User: The target is an ATPase from Bifidobacterium gallicum, and the design is a 93-residue minibinder.

Target sequence: MRYEVYFIFDRGQQLEGIVFIELLRRGYQVHVGRMGSTEIDFVAERGQQRWYIQVTWSMANEVTRERELAPLRQITDAFPRLVLTMDRTDVGTGVTADGIQIMHAVDWLLGEGTLPGQY

Starting binder: LEEEIRELEREAGGNNSAEELLELQERANDIASRISEDDPLYDEAMNVAYRIAFKAAEGLQKTTDPEERRQYDRSIRMYILLLSGYAQAKFRQ

Predicted complex (target, then binder):
Amino acid sequence: MRYEVYFIFDRGQQLEGIVFIELLRRGYQVHVGRMGSTEIDFVAERGQQRWYIQVTWSMANEVTRERELAPLRQITDAFPRLVLTMDRTDVGTGVTADGIQIMHAVDWLLGEGTLPGQY
Amino acid sequence: LEEEIRELEREAGGNNSAEELLELQERANDIASRISEDDPLYDEAMNVAYRIAFKAAEGLQKTTDPEERRQYDRSIRMYILLLSGYAQAKFRQ
């Protein structure tokens, strides 16, 4: 808890905060997801829709990349899984081999990179 | 610049209309644009800009007035663009 307050000024936490607000603006109910001993940044729900969302400043190094992707890989339902990143090199083709979508956070926030089928 | 940041931080801590928050957001973004991204004062300016944007977002959730919504939305989008510029600088080294 005190550690979380200390990180309020962290750019990654600020990015998470603004993504949280944007999800609320789009009409989602938003929860912090727990997957065993790991957390998913957001579980966003609206009607029958659900998104599992990780938010990162960058995951260019392999350790960070695994840390961001691993919780999403534990999800066994068919709802979409998304990583929002500030580093465009992370986006690649926009999806991992196992179906996790990757999108630049600013594109998502401003609507320029709205996901296909977004409503 | 440090004095400007402290004054802005104090004003942002009060009760602010949507119009006032937008003005504060413009000031925060302007201050940040004049500071080197490697200067600790830049981080302080970015933090104030974030707080203003977050307050605007809270206001957006509570209002149905179209003009207030436009002003809150603009404050939020200005912060997003500021954050985008910071990220571009950090990743291009």

Where do they meet?

Model: Binder helices 3 and 4 cover a largely nonpolar target surface that includes I18, I21, W57, M86, V106 and L110, along with polar R11 and Q14. All structures and binding outcomes here are computed predictions, not measurements.

User: S84D would impair recognition of the target. True?

Model: Not true; predicted recognition improves. Serine and aspartate at this helix 4 position both rest against target V106. Binder L83 also picks up target R11, but the contacts do not clearly explain the gain. This mutant becomes the parent.

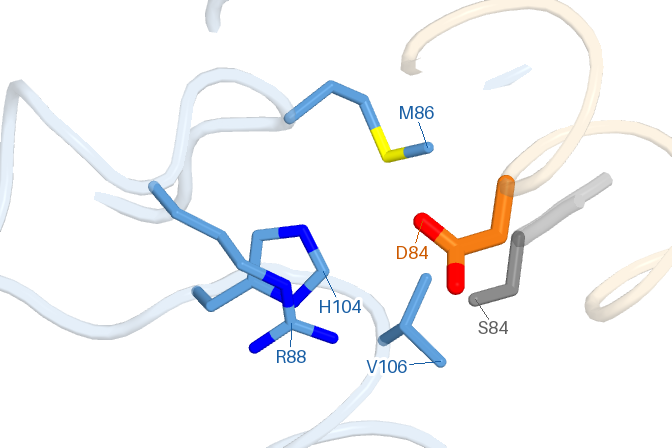
S84D near target M86, R88, H104 and V106, with the old side chain gray, the new one orange and target residues blue. Here and below, any dashes link polar atoms that lie close in one sampled model; some don't hold up in repeat predictions, and the text doesn't count them.

User: Should L83Q be considered a downgrade from the parent?

Model: Yes, a large predicted downgrade. On helix 4, leucine nestles among target R11, L15, W57 and M86. Glutamine leaves them to touch target I18 and hydrogen-bond to Q14, which probably cannot repay the lost hydrophobic packing.

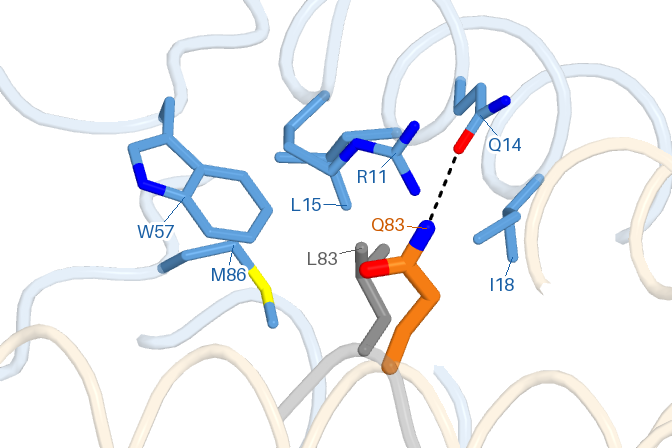
L83Q among target R11, Q14, L15, I18, W57 and M86.

User: Categorise D84Y: affinity-enhancing, affinity-reducing or affinity-neutral.

Model: Affinity-reducing, as modelled. Tyrosine keeps target V106, reaches H104 and hydrogen-bonds to R88, while binder L83 loses target R11. Despite the added contacts, the bulky ring or the missing charge may be costly.

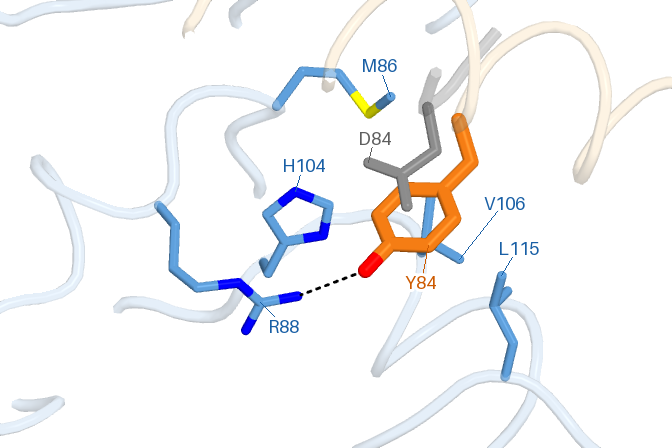
D84Y beside target R88, H104 and V106.

User: Is F91L worth pursuing for binding?

Model: No, it is predicted to bind worse. Near the end of helix 4, phenylalanine spans target loop residues W57, S58, M86 and D87. Leucine retains only D87, suggesting that it takes a broad ring to cover this patch.

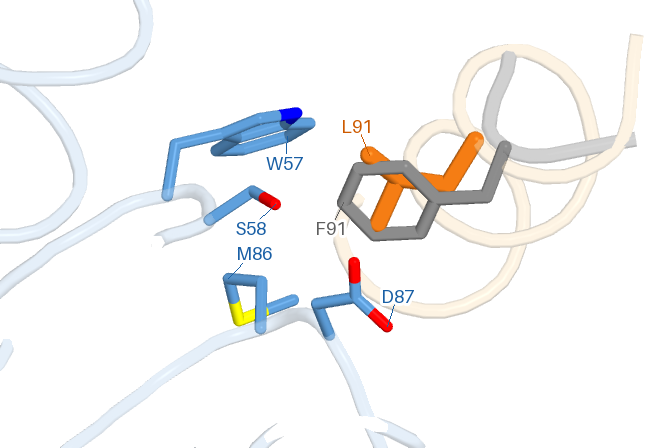
F91L with target W57, S58, M86 and D87.

User: Is A87I deleterious to binding?

Model: Yes, strongly so in the prediction. This helix 4 alanine fits against target W57 and M86. Isoleucine trades W57 for target V106, and the binder shifts, rearranging helix 3 contacts too. The branched side chain probably lacks room.

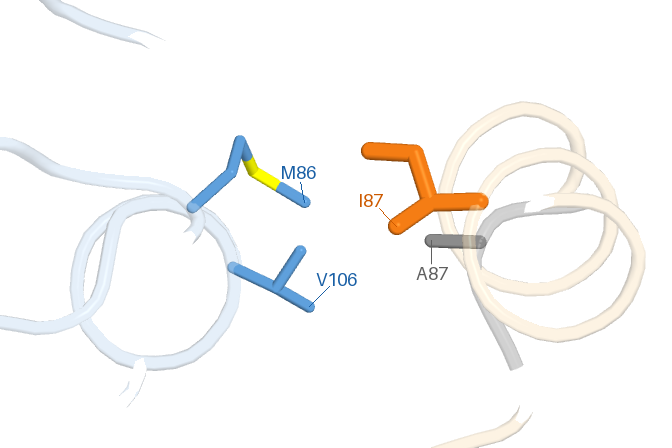
A87I near target M86 and V106, with the old binder laid onto the new pose.

User: F54L would impair recognition. True?

Model: Not true; predicted recognition stays steady. On helix 3, phenylalanine touches target V5 and I21. Leucine keeps only I21, and binder Q61 loses target L24. A smaller hydrophobic residue seems adequate, but the parent keeps F54.

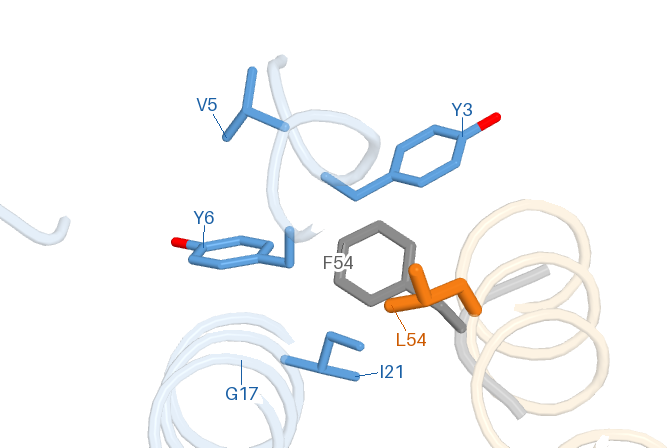
F54L beside target V5, Y6 and I21.

User: Would Y50K count as a downgrade?

Model: Yes, a large computed downgrade. The helix 3 tyrosine lies against target Q14 and I18. With lysine, the binder cannot be placed reliably, so its contacts are unknown. A flexible, charged chain may be a poor substitute for the ring's packing surface.

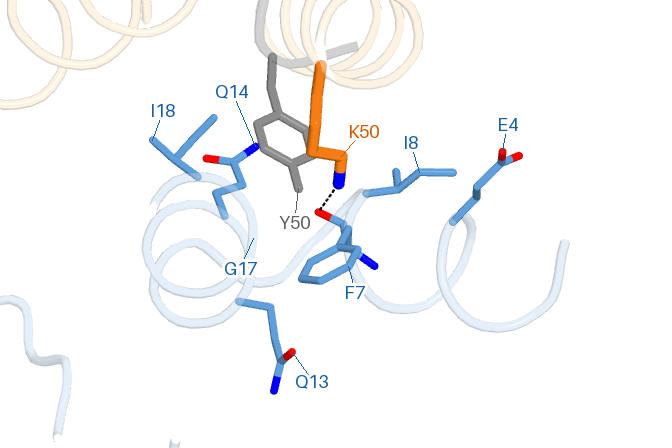
Y50K with target F7, Q14, G17 and I18.

User: How would you categorise A53W for affinity?

Model: As affinity-enhancing, by prediction. Alanine on helix 3 makes no lasting target contact, whereas tryptophan reaches target I18 and I21. Binder Y50 and F54 give up those respective contacts, Y50 gains target Y6, and binder N47 loses its hydrogen bond to target Q14. Covering the isoleucines with one large ring plausibly outweighs the losses. The parent is now A53W/S84D.

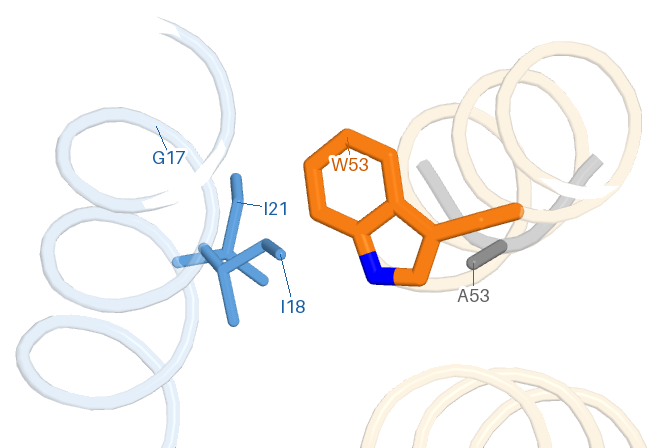
A53W beside target G17, I18 and I21.

User: Is the Y86L mutant worth pursuing?

Model: No, it is expected to bind far worse. Tyrosine on helix 4 leans on target R11 and W57, while leucine finds no stable partner. Binder D43 and N47 also lose their salt bridge and hydrogen bond to R11. New polar contacts, including a salt bridge from binder E37 to R11, apparently cannot make up for this.

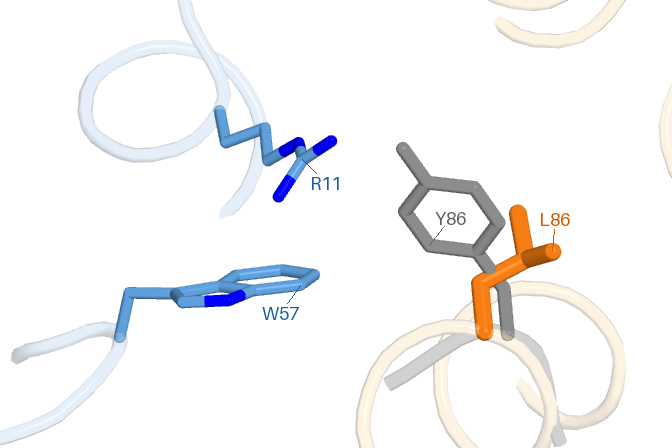
Y86L with target R11 and W57.

User: Is A87S deleterious?

Model: Yes, predicted binding weakens. Serine touches target W57 and M86 just as alanine does, though binder Y50 loses target Y6. The local contacts do not explain the drop; burying a hydroxyl against nonpolar side chains may be the cost.

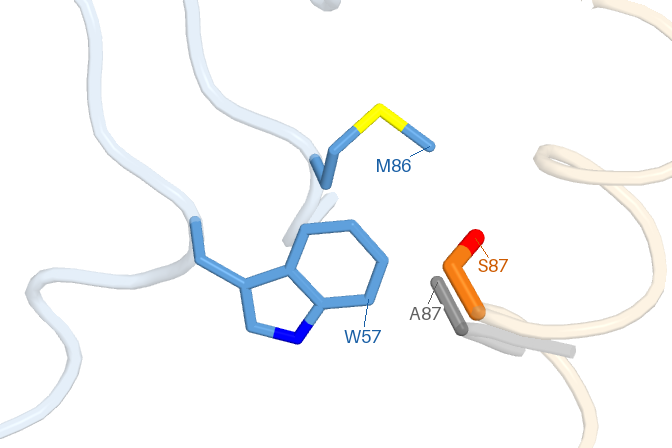
A87S beside target W57 and M86.

User: Y50R would impair recognition. True?

Model: True, modelled recognition is greatly impaired. In this parent, tyrosine contacts target V5, Y6 and Q14 and hydrogen-bonds to the V5 backbone. Arginine still touches V5 and Q14 but bonds to the Y6 backbone instead, and binder N47 loses its bond to target R11. As with lysine, a positive chain seems unable to replace the ring.

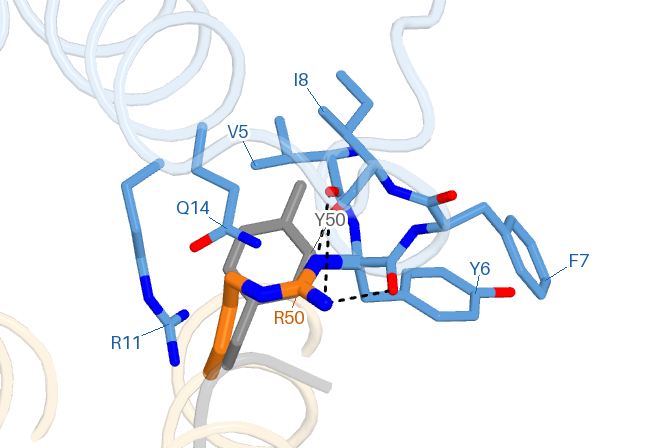
Y50R among target V5, Y6, R11 and Q14.

User: Is L83F a downgrade from the parent?

Model: Yes, a steep predicted downgrade. Phenylalanine keeps leucine's contacts with target W57 and M86 and adds R11, L15 and I18. However, the binder moves, and its D43 and N47 lose their polar links to R11. The ring is probably too large, so its extra contacts come at the expense of overall fit.

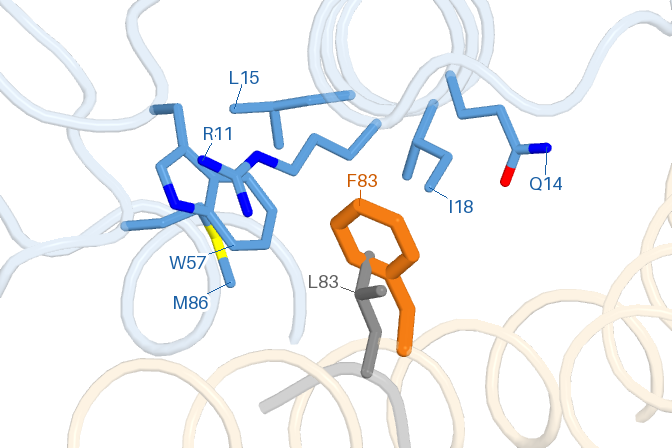
L83F among target R11, L15, I18, W57 and M86.

User: Does R77F enhance affinity, reduce it or leave it unchanged?

Model: It reduces predicted affinity. This helix 4 arginine rests on target L110 and hydrogen-bonds to its backbone. Phenylalanine touches target L110, L115 and G117 but cannot form that bond, and binder L81 loses L110. The backbone bond may matter more than the added surface.

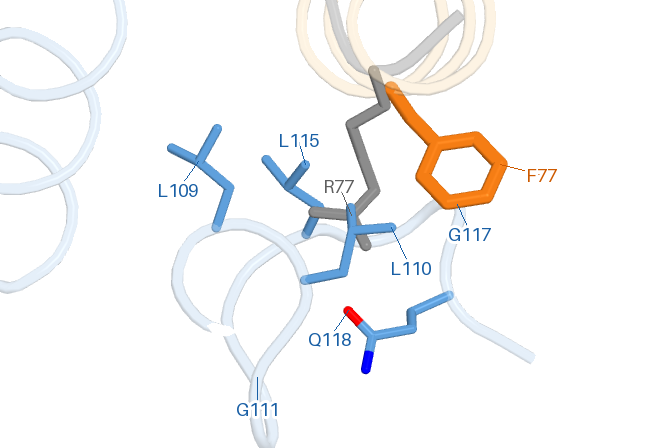
R77F near target L110, L115 and G117.

User: Is D84Y worth pursuing now that the parent carries W53?

Model: No, here it is predicted to bind far worse. Tyrosine keeps aspartate's contact with target V106 and adds H104, this time without bonding to R88. Binder Y86 gains a hydrogen bond to target R11, while binder Y50 loses target Y6. Both backgrounds suggest that a short acidic residue suits this position better.

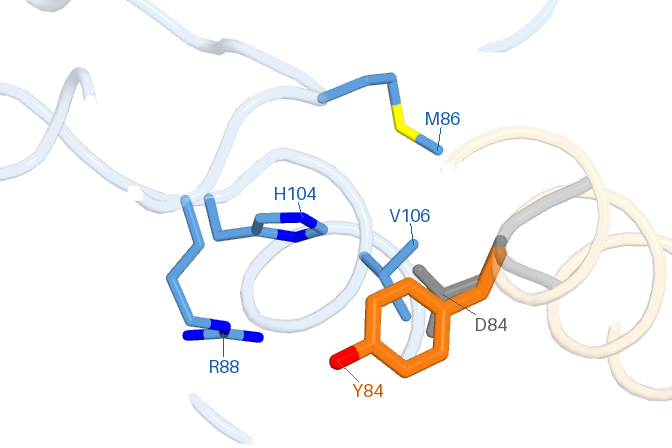
D84Y with target M86, R88, H104 and V106.

User: Is A87W deleterious to binding?

Model: Yes, severely, as computed. Tryptophan keeps target W57 and M86, reaches L15 and hydrogen-bonds to Q14. The binder shifts, gaining contacts with target L24 and R25 but losing the links from its D43 and N47 to target R11. As with isoleucine, bulk here probably pushes the helix out of place.

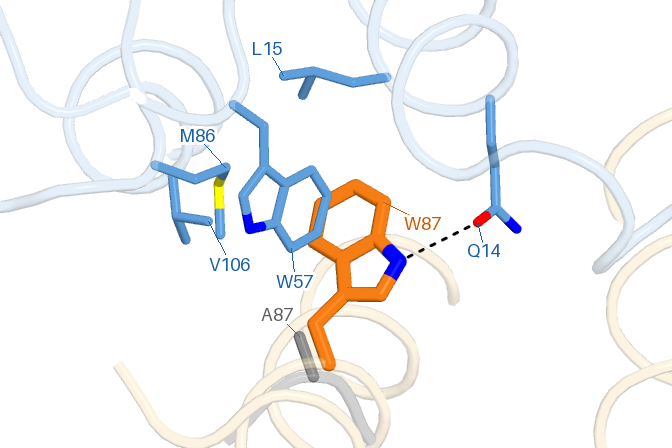
A87W near target Q14, L15, W57 and M86, with the old binder laid onto the new pose.

User: R51Q would impair recognition. True?

Model: Not true; predicted recognition is about the same. Arginine on helix 3 touches target Y6, and glutamine has no consistent contact, so that interaction appears dispensable. The parent keeps R51.

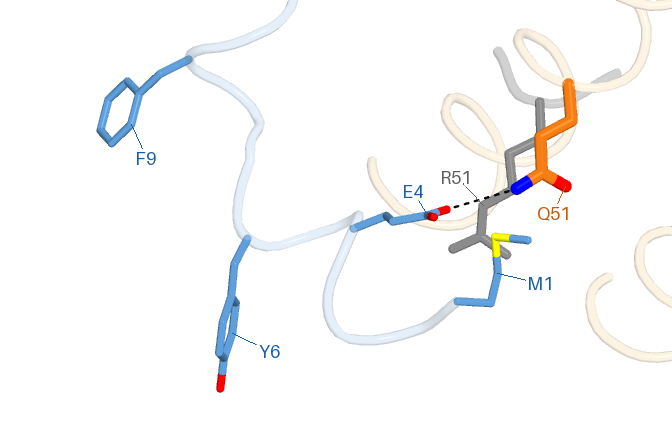
R51Q near target E4, Y6 and F9.

User: Which design is best overall, and what does this target want from a binder?

Model: The best is A53W/S84D, which has a confidently modelled interface and is predicted to bind far better than the start.

Final binder: LEEEIRELEREAGGNNSAEELLELQERANDIASRISEDDPLYDEAMNVAYRIWFKAAEGLQKTTDPEERRQYDRSIRMYILLLDGYAQAKFRQ

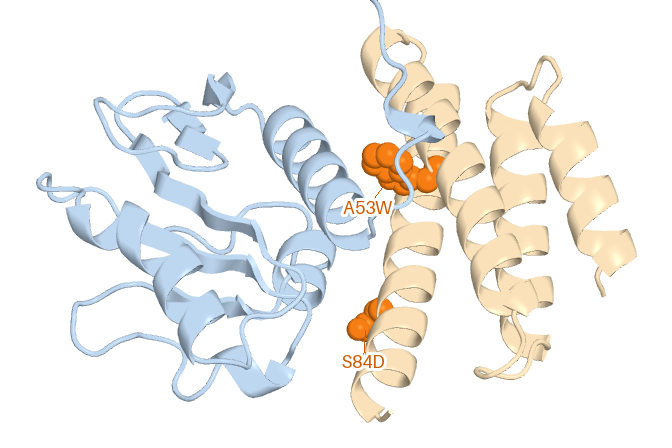
The final complex, with the target pale blue, the binder pale orange and the A53W/S84D side chains as orange spheres.

On binder helix 4, the predictions favor a closely fitted nonpolar group around target W57: leucine at 83, alanine at 87, and aromatic rings at 86 and 91. They also favor aspartate at 84, beside target V106, and arginine at 77, bonded to the backbone of target L110.

On helix 3, they favor tryptophan at 53 over target I18 and I21, and tyrosine at 50 against target V5, Y6 and Q14. Binder D43 and N47 hold target R11, although no edit tests them directly. Binder positions 51 and 54 tolerate the substitutions tried.

The predictions argue against extra bulk or polarity at binder positions 83 and 87, positive charge at 50, leucine at 86 or 91, and aromatic replacements at 77 or 84. Added size is favored where a side chain falls short of a hydrophobic surface, as at 53, and disfavored where the fit already appears close.